The starting design is a 64-residue helical minibinder aimed at LptC, the periplasmic protein of the LPS export ABC transporter, from Myxococcota.

Target sequence: MGLGFELSEAFSGSYYLLDEPLRDHAIRLSLHVSVDGLRRFVIERKAQAEGLVFVEGIAERDPAGVRVNGTVTMKLFDEKRIPYDLSFEGDDGRAWRLRGQRDFFMHDAVDSLTILPASLYDDRGVESGRAILRFDPKTELAATVRSFRPRLKAFRLSGA

Starting binder: MPFSDEDKLAFILAILAVASSGKDDDEDLIKDLEEAMRAFIEGDYERFKRALARIGYRLRRRRR

Modelled complex:
């Protein structure tokens, strides 16, 4: 049984493939971020992430996005960063990873969190593309804060 | 009903500050976080504010 929290966030932007760097492609990401227990979170600072990602040319069979899952590590005040490590399946069935981090700069706290630079890795772990994802602080920060809610990890006793 | 977006933001920042403090073995600090969350669930604004204030006080006393 854990007492935790959850929230949602959304990003949009563009990426390019390293072998075609002059051609931009659309990328969009929406995440539900959850923590099952505050005590464990204080130690690990790691939250679970699941949601939808749209990656033009790679994962575009559903315009609303394909399933994505992974972690968000919230090292905001001690390391000045929020790493994201996410996995999804491309339209051809191959695994992809999207890895990046938001950086926190003390004098521009809100503005510095608006950008999520990231890299796309193929199923062999080779960096294949680079992305810039954006988070609009005027609308998306308020939406993210408003989405914050308690999370009670249910203790399941069924079948026991 | 009493929790504004500002209250939610303050709580998020408090959680992150505790997690960044290196005080993961401070039982009173963890208990105050859990108390704030219980107050938030129950809609008890005064208890929530008191728990956040205690968190702030404990974090300031441990900073050098």
């Amino acid at each position: 049984m854990g007492l935790g929290f959850e929230l949602s966030e959304a990003f949009s932007g563009s990426y390019y493939l390293l072998d075609e760097p002059l051609r931009d492609h659309a990328i969009r990401l929406s995440l539900h971020v959850s923590v099952d227990g505050l005590r464990r979170f204080v130690i690990e600072r790691k939250a679970q992430a699941e949601g939808l990602v749209f990656v033009e040319g790679i994962a575009e069979r559903d315009p609303a996005g394909v399933r994505v899952n992974g972690t968000v590590t919230m090292k905001l005040f001690d390391e000045k960063r929020i790493p994201y490590d996410l996995s999804f399946e491309g339209d051809d069935g191959r695994a992809w990873r999207l890895r990046g981090q938001r950086d926190f700069f003390m004098h521009d706290a809100v503005d510095s969190l608006t950008i999520l630079p990231a890299s796309l890795y193929d199923d062999r772990g080779v960096e294949s593309g680079r992305a810039i994802l954006r988070f609009d602080p005027k609308t998306e920060l308020a939406a993210t804060v408003r989405s914050f809610r308690p999370r009670l990890k249910a203790f399941r006793l069924s079948g026991a | 009903m009493p929790f504004s977006d500002e209250d939610k933001l303050a709580f998020i920042l408090a959680i992150l500050a505790v997690a960044s403090s290196g005080k993961d073995d401070d039982e009173d600090l963890i208990k105050d976080l859990e108390e704030a969350m219980r107050a938030f669930i129950e809609g008890d604004y005064e208890r929530f504010k008191r728990a956040l204030a205690r968190i702030g006080y404990r974090l300031r006393r441990r900073r050098r």

The binder's first helix lays I12, I15, L16 and A19 across a greasy target surface that includes F41, F77 and F148. Its second helix brings M37, F40 and I41 against target P150. Around the edge, binder D5 forms a salt bridge with target R146, while binder E27 and E34 pair with target R39.

All structures and binding effects described here come from computer prediction, not from bench measurements. Each variant is built on the incumbent, the best design so far, and compared with it. All changes are in the binder.

## Variant 1: S20N

S20, on the first helix, touches target F77 and D78 and hydrogen-bonds to the latter. With asparagine here, predicted binding is about the same, so the starting design stays. N20 bonds to the backbone of target L76 and F77 instead, while L16 and A19 each lose a contact. The gains and losses probably cancel.

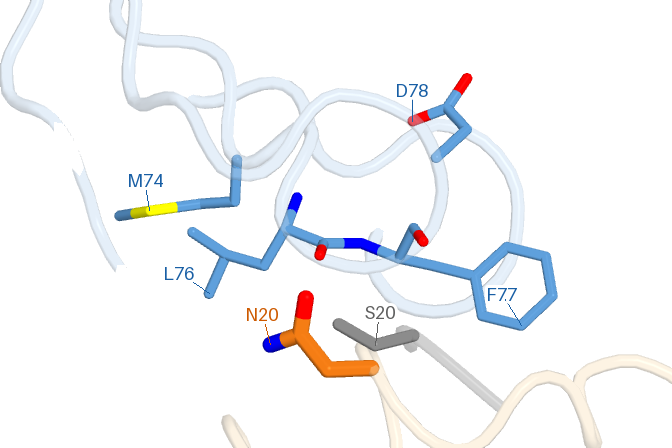
S20N near target L76, F77 and D78, with the old side chain gray, the new one orange and target residues blue. Dashes in these pictures mark polar contacts in a single prediction; the description keeps to bonds found in a majority of the models.

## Variant 2: S20P

The same serine, with its bond to target D78, becomes proline. This is neither a better nor a poorer predicted binder, and the incumbent remains. P20 lies against target V42 and I43, which D24 leaves, and the backbone at L16 and V18 bonds to target R45. The serine's hydrogen bond appears replaceable.

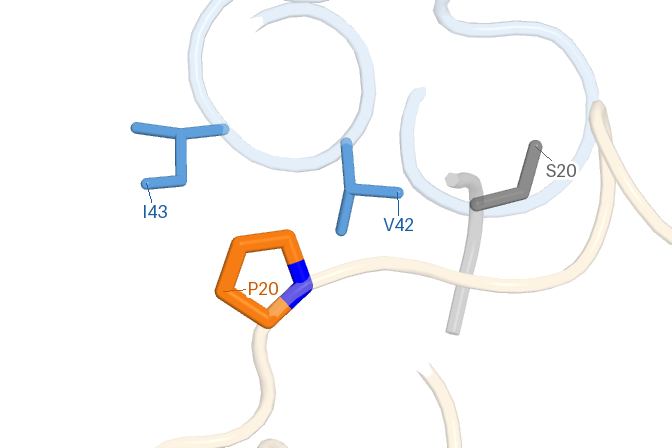
S20P beside target V42 and I43, with the old binder overlaid on the new pose.

## Variant 3: L9W, I15W, E27D

L9 touches target V145, I15 nestles among target F5, L38, F41 and F148, and E27 pairs with target R39. The variant is expected to be a much weaker binder and is dropped. It cannot be placed reliably on the target. Tryptophan may be too large for the enclosed site at 15, though the other changes could contribute.

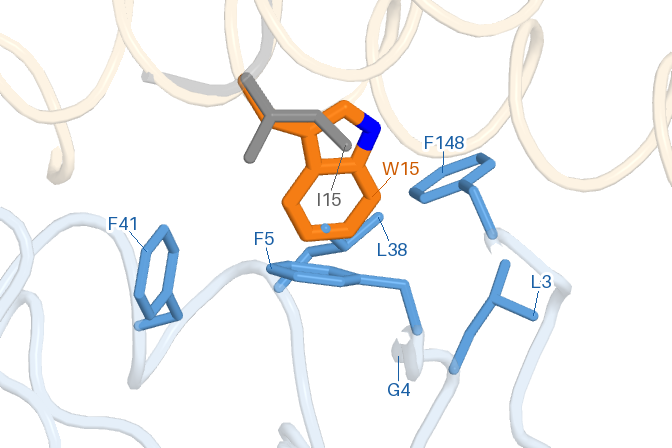
I15W among target F5, L38, F41 and F148, with the variant overlaid on the earlier design's pose.

## Variant 4: F11A

F11 rests its ring against target F148. Cutting it back to alanine gives a better predicted binder, which becomes the incumbent. A11 still reaches target F148. Elsewhere, E34 meets target L3, I41 meets target R151, and A19 swaps its packing against target R45 for a backbone hydrogen bond, although V18 leaves target V42. Removing the ring plausibly lets both helices settle more comfortably.

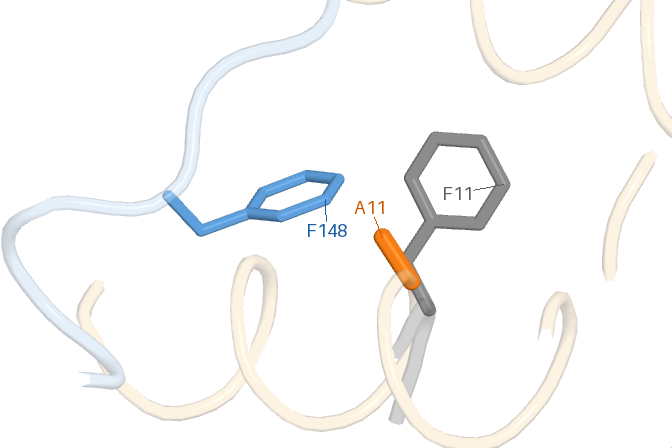
F11A next to target F148.

## Variant 5: S20N

Asparagine is tried again, now alongside A11, in place of the serine that bonds to target D78. Expected binding is essentially unchanged, and S20 stays. N20 bonds to the backbone of target L76, but L16 and A17 lose target F77 and A19 loses its bond to target R45. It looks like another even trade.

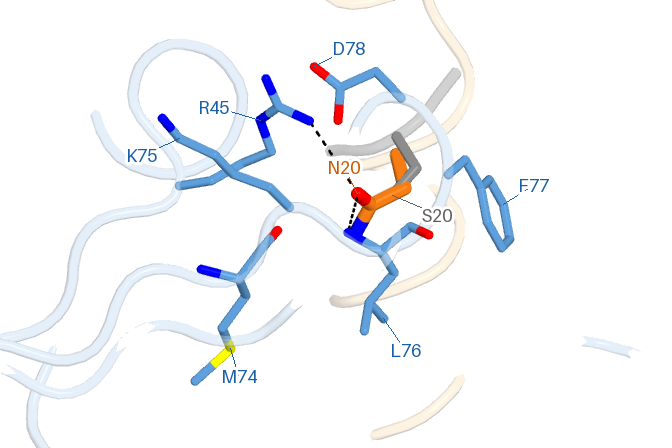
S20N with target R45, L76, F77 and D78.

## Variant 6: K8R, I12L, D24A

K8 lies along target V145, R146 and F148, bonding to the backbone of R146. I12 touches target V145 and F148, and D24, in the loop after the first helix, sits against target V42 and I43. Together the changes make a better predicted binder, and all three are carried forward.

R8 bonds to the backbone of target F148, L12 reaches target L7 as well as F148, and A24 keeps target V42. I41 adds target L152, while L33 eases off target L38. Leucine's shape may fit better, and alanine removes a charge from a greasy spot, but no single change can be credited.

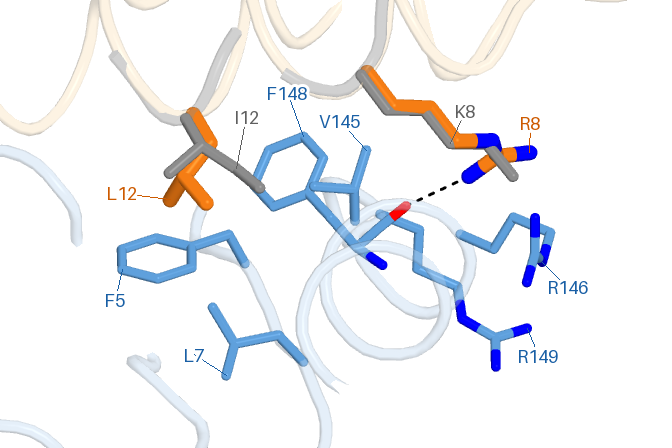
K8R and I12L near target L7, V145, R146 and F148.

## Variant 7: L33K

L33, on the second helix, only grazes target L38 and V42. Lysine here yields a far poorer predicted binder, with no dependable placement on the target, and is rejected. So light a contact hardly explains the loss. The leucine may support the binder's own fold, or a charge may be unwelcome beside these hydrophobic residues.

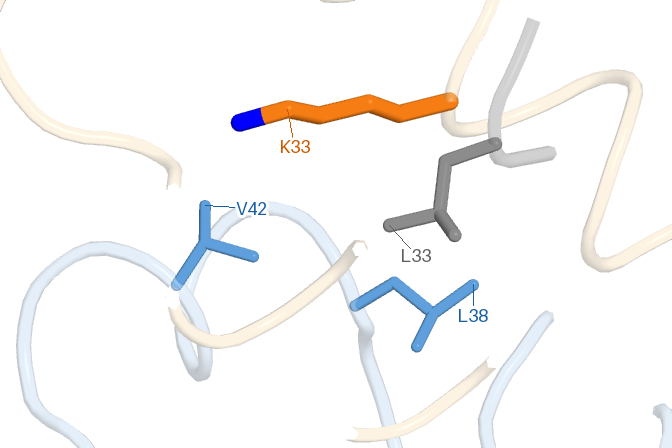
L33K near target L38 and V42, with the variant overlaid on the earlier design's pose.

## Variant 8: A11V, E27M, L33Y

A11 touches target F148, E27 pairs with target R39, and L33 skims target L38 and V42. The combination is expected to bind much more weakly, so the incumbent holds. V11 keeps its contact and Y33 presses more fully against its two neighbours, but M27 cannot form the salt bridge and I41 loses target R151. The missing charge pair and added bulk are both plausible causes.

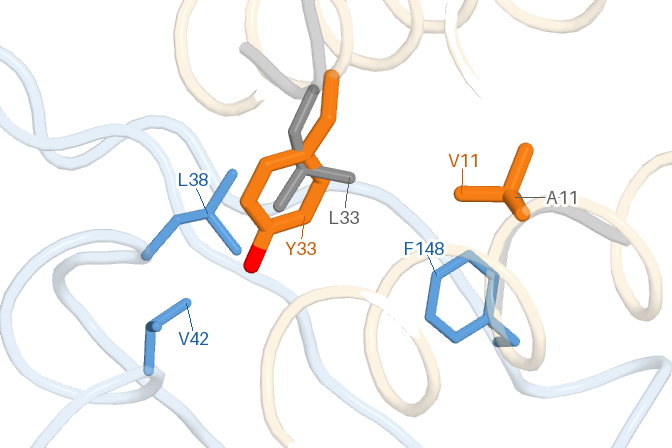
L33Y and A11V with target L38, V42 and F148.

## Variant 9: R8K, I30L, G56F

R8 bonds to the backbone of target F148, I30 leans on target R39, and G56, on the third helix, has no steady target contact. The result is a comparable predicted binder and is not adopted. K8 returns to the backbone of target R146, L30 adds target V42, and F56 still has no lasting partner. This suggests that either basic residue serves at 8.

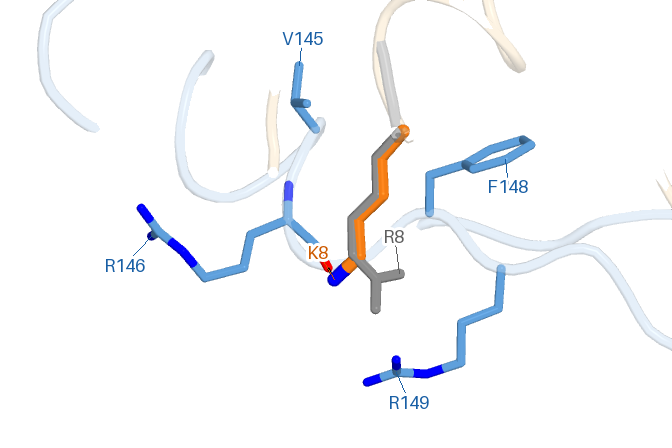
R8K beside target V145, R146 and F148.

## Variant 10: L12R, L16K, F40D

L12 contacts target L7 and F148, L16 contacts target F41, M74 and F77, and F40 covers target P150. A far poorer predicted binder results, and it is discarded. No trustworthy complex emerges. Each change puts a charge where a hydrophobic side chain was, and shedding the water around those charges is probably too costly.

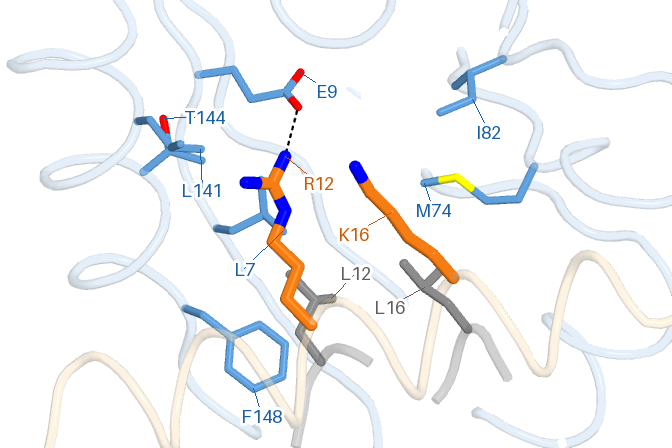
L12R and L16K near target L7, M74 and F148.

## Variant 11: L16H, S20L, A24G

L16 spans target F41, M74 and F77, S20 adjoins target F77 and D78, and A24 touches target V42. This variant is expected to be a much weaker binder and is set aside. H16 retains only target F77, L20 keeps the serine's neighbours, and G24 makes just glancing contact. Lost hydrophobic packing at 16 is a likely contributor, though it is not tested alone.

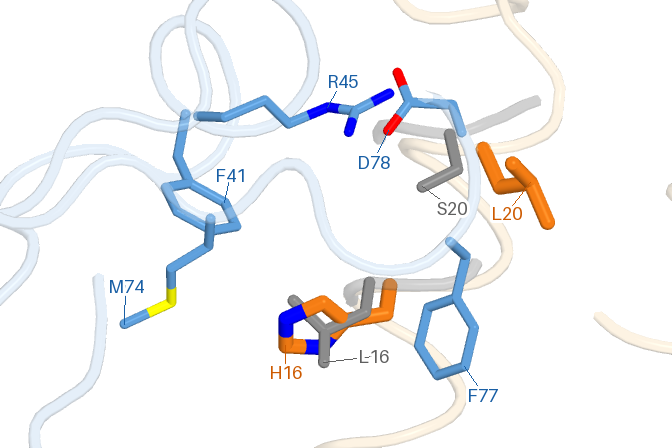
S20L and L16H with target F41, M74, F77 and D78.

## Variant 12: A19I, E34G, F40G

A19 tucks against target F41 and V42, its backbone bonded to target R45. E34 touches target L3 and pairs with target R39, and F40 covers target P150. The changes produce a much poorer predicted binder, and none is kept.

I19 touches more of the target, adding M74, but the backbone bond disappears, L16 loses target M74 and I15 loses target L38. The glycines give up the salt bridge and most of their packing, and may also loosen the second helix.

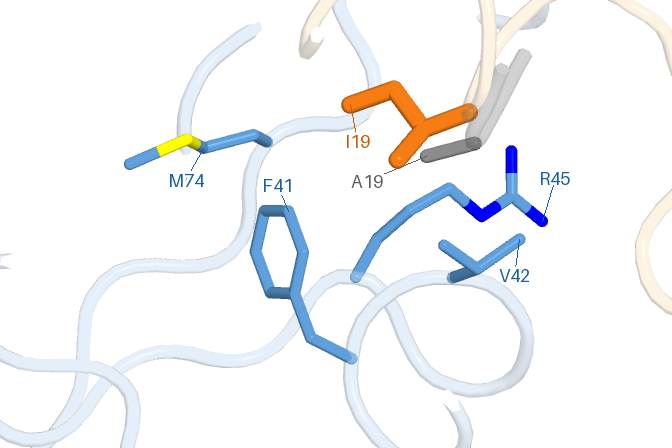
A19I among target F41, V42, R45 and M74.

## Variant 13: D5E, I30T, M37E

D5 pairs with target R146, I30 leans on target R39, and M37 sits among target L3, L38 and P150. Much weaker binding is expected, and the incumbent stands. The variant finds no convincing position on the target. D5E preserves its charge, so suspicion falls more on placing glutamate in the hydrophobic site at 37.

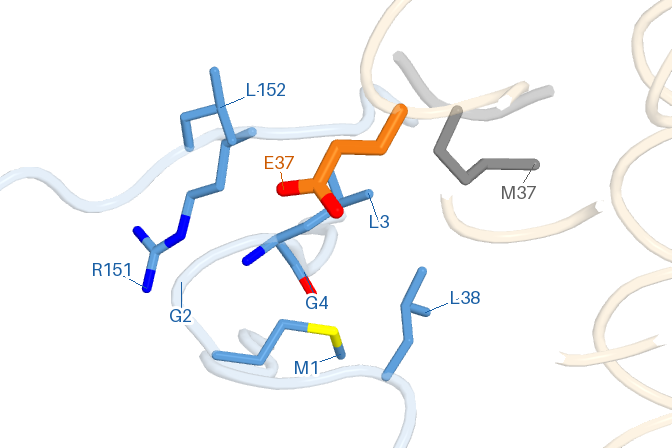
M37E near target L3 and L38, with the variant overlaid on the earlier design's pose.

## Variant 14: L16F, E34R, F40V

L16 meets target F41, M74 and F77, E34 meets target L3 and R39, and F40 meets target P150. This set is a far poorer predicted binder and is not retained. F16 and V40 keep the same partners, but R34 puts a positive charge close to target R39. Turning attraction into repulsion is the most obvious suspect, although the size changes may matter too.

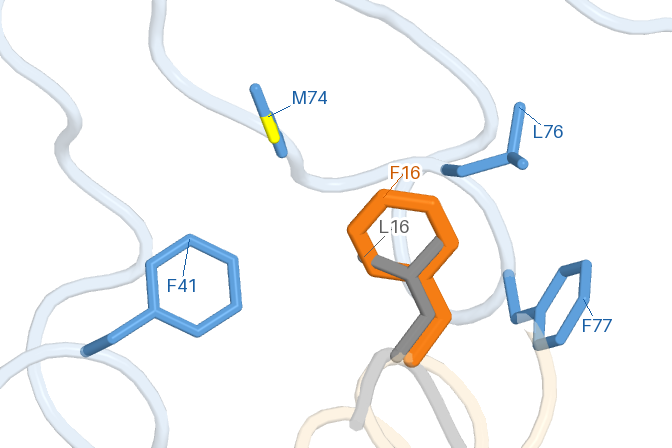
L16F with target F41, M74 and F77.

## Variant 15: A19H

Only A19 changes, the small residue against target F41 and V42 whose backbone bonds to target R45. With histidine, the design is expected to be a much weaker binder, so alanine stays. H19 touches target R45 and bonds to the backbone of target M74, but leaves F41 and V42. L16 also loses target M74 and F77. The larger ring seems to disrupt close packing that a new hydrogen bond cannot replace.

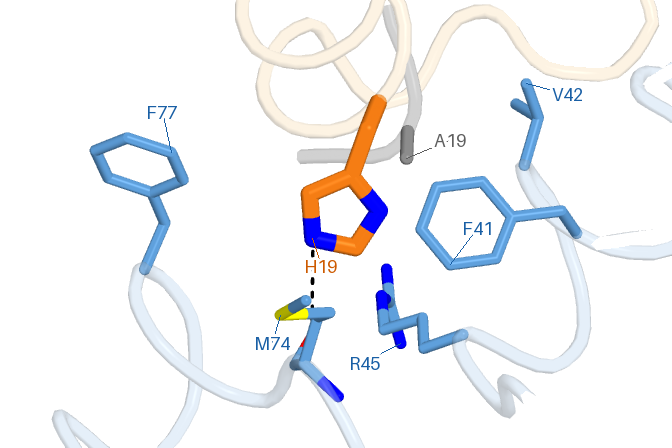
A19H with target F41, V42, R45, M74 and F77.

## Variant 16: L12Q, A17G, E34F

L12 lies against target L7 and F148, A17 brushes target F77, and E34 touches target L3 and pairs with target R39. The variant is rejected as a far poorer predicted binder. Its placement is too uncertain to read contacts from. A polar group in a greasy site, a helix-weakening glycine and the removal of an acid could each play a part.

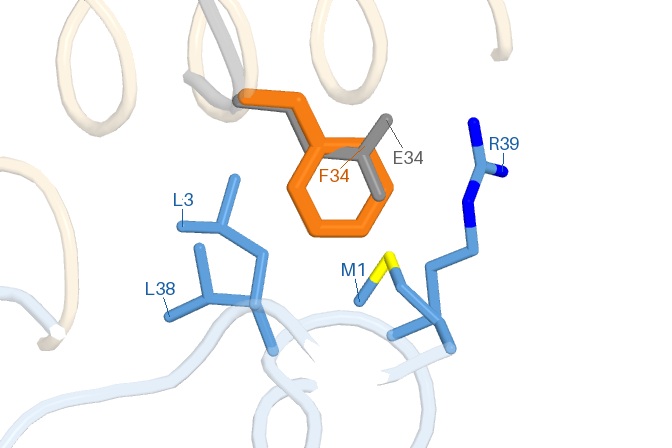
E34F near target L3, L38 and R39, with the variant overlaid on the earlier design's pose.

## Variant 17: L13M, A19D, R38Q

L13 lightly touches target F77, A19 fits against target F41 and V42, and binder R38 just reaches target L3. This one is expected to be a weaker binder, leaving the incumbent in place. M13 gains fuller contact with target F77, and Q38 remains marginal. D19 loses target F41 and forms no salt bridge with nearby target R45, while S20 and A24 lose their contacts. Aspartate probably suits this tight hydrophobic spot poorly.

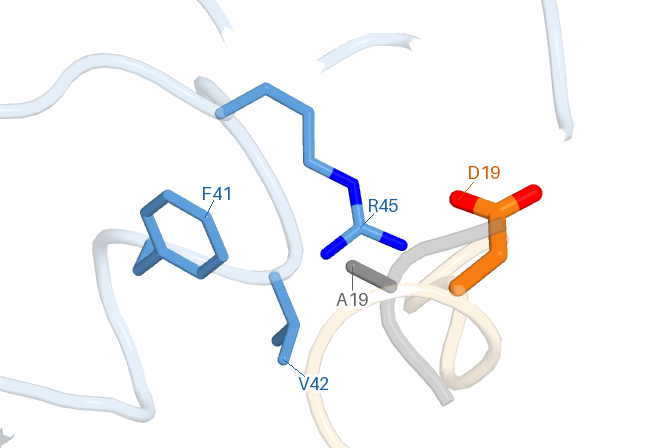
A19D near target F41, V42 and R45.

## Variant 18: L12F, A24P, F40L

L12 touches target L7 and F148, A24 touches target V42, and F40 touches target P150. The outcome is a poorer predicted binder, which is passed over. Yet F12 adds target F5 and M74, P24 adds target I43, and L40 keeps target P150, though I41 loses target R151. The contacts do not readily explain the decline.

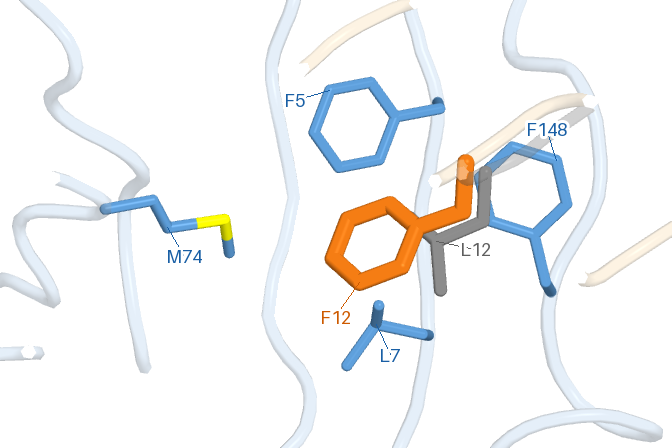
L12F among target F5, L7, M74 and F148.

## Variant 19: L13T

L13 sits at the margin of the interface, just brushing target F77. Threonine leaves expected binding about level, and the incumbent is kept. T13 makes firmer contact with target F77, but this edge position seems to contribute little.

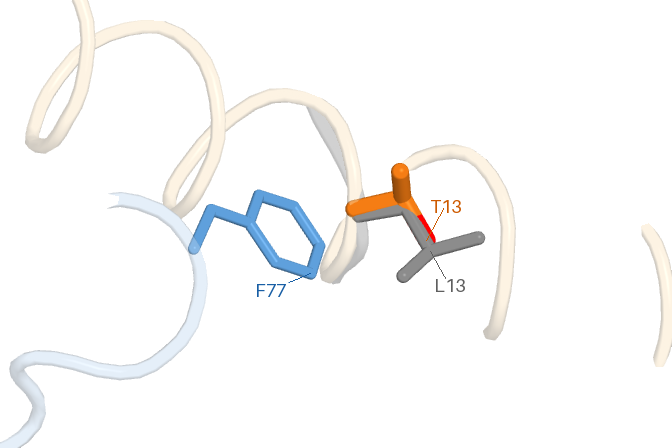
L13T beside target F77.

## The best design and what the target favors

The best design is variant 6, which carries K8R, F11A, I12L and D24A and is a far better predicted binder than the start, with a confidently modelled interface.

Final binder: MPFSDEDRLAALLAILAVASSGKADDEDLIKDLEEAMRAFIEGDYERFKRALARIGYRLRRRRR

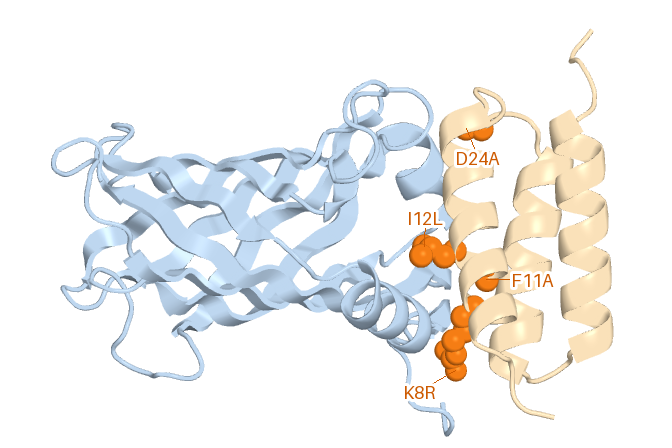
The final complex, with the target pale blue, the binder pale orange and side chains that differ from the start as orange spheres.

The predictions favor a hydrophobic center of moderately sized side chains. On the binder's first helix, L12, I15 and L16 cover target F5, L7, L38, F41, M74, F77 and F148. On the second, M37, F40 and I41 gather around target P150. Every variant that puts a charged or polar residue at 12, 16, 37 or 40 fares much worse, though always alongside other changes.

Small residues are favored beside that center. Alanine beats phenylalanine at binder position 11 and histidine at 19, each in a single-change comparison. Alanine at 24 is part of a successful combination. Position 33 is best left as leucine despite its slight contact with the target.

At the rim, the predictions favor keeping binder D5 opposite target R146, and E27 and E34 opposite target R39, with arginine or lysine at 8 to reach the target backbone. Positions 13 and 20 tolerate the single changes tried, without predicted gain. The things to avoid are buried charges, a positive residue facing target R39, glycines replacing helical contact residues, and bulk added simply to touch more of the target.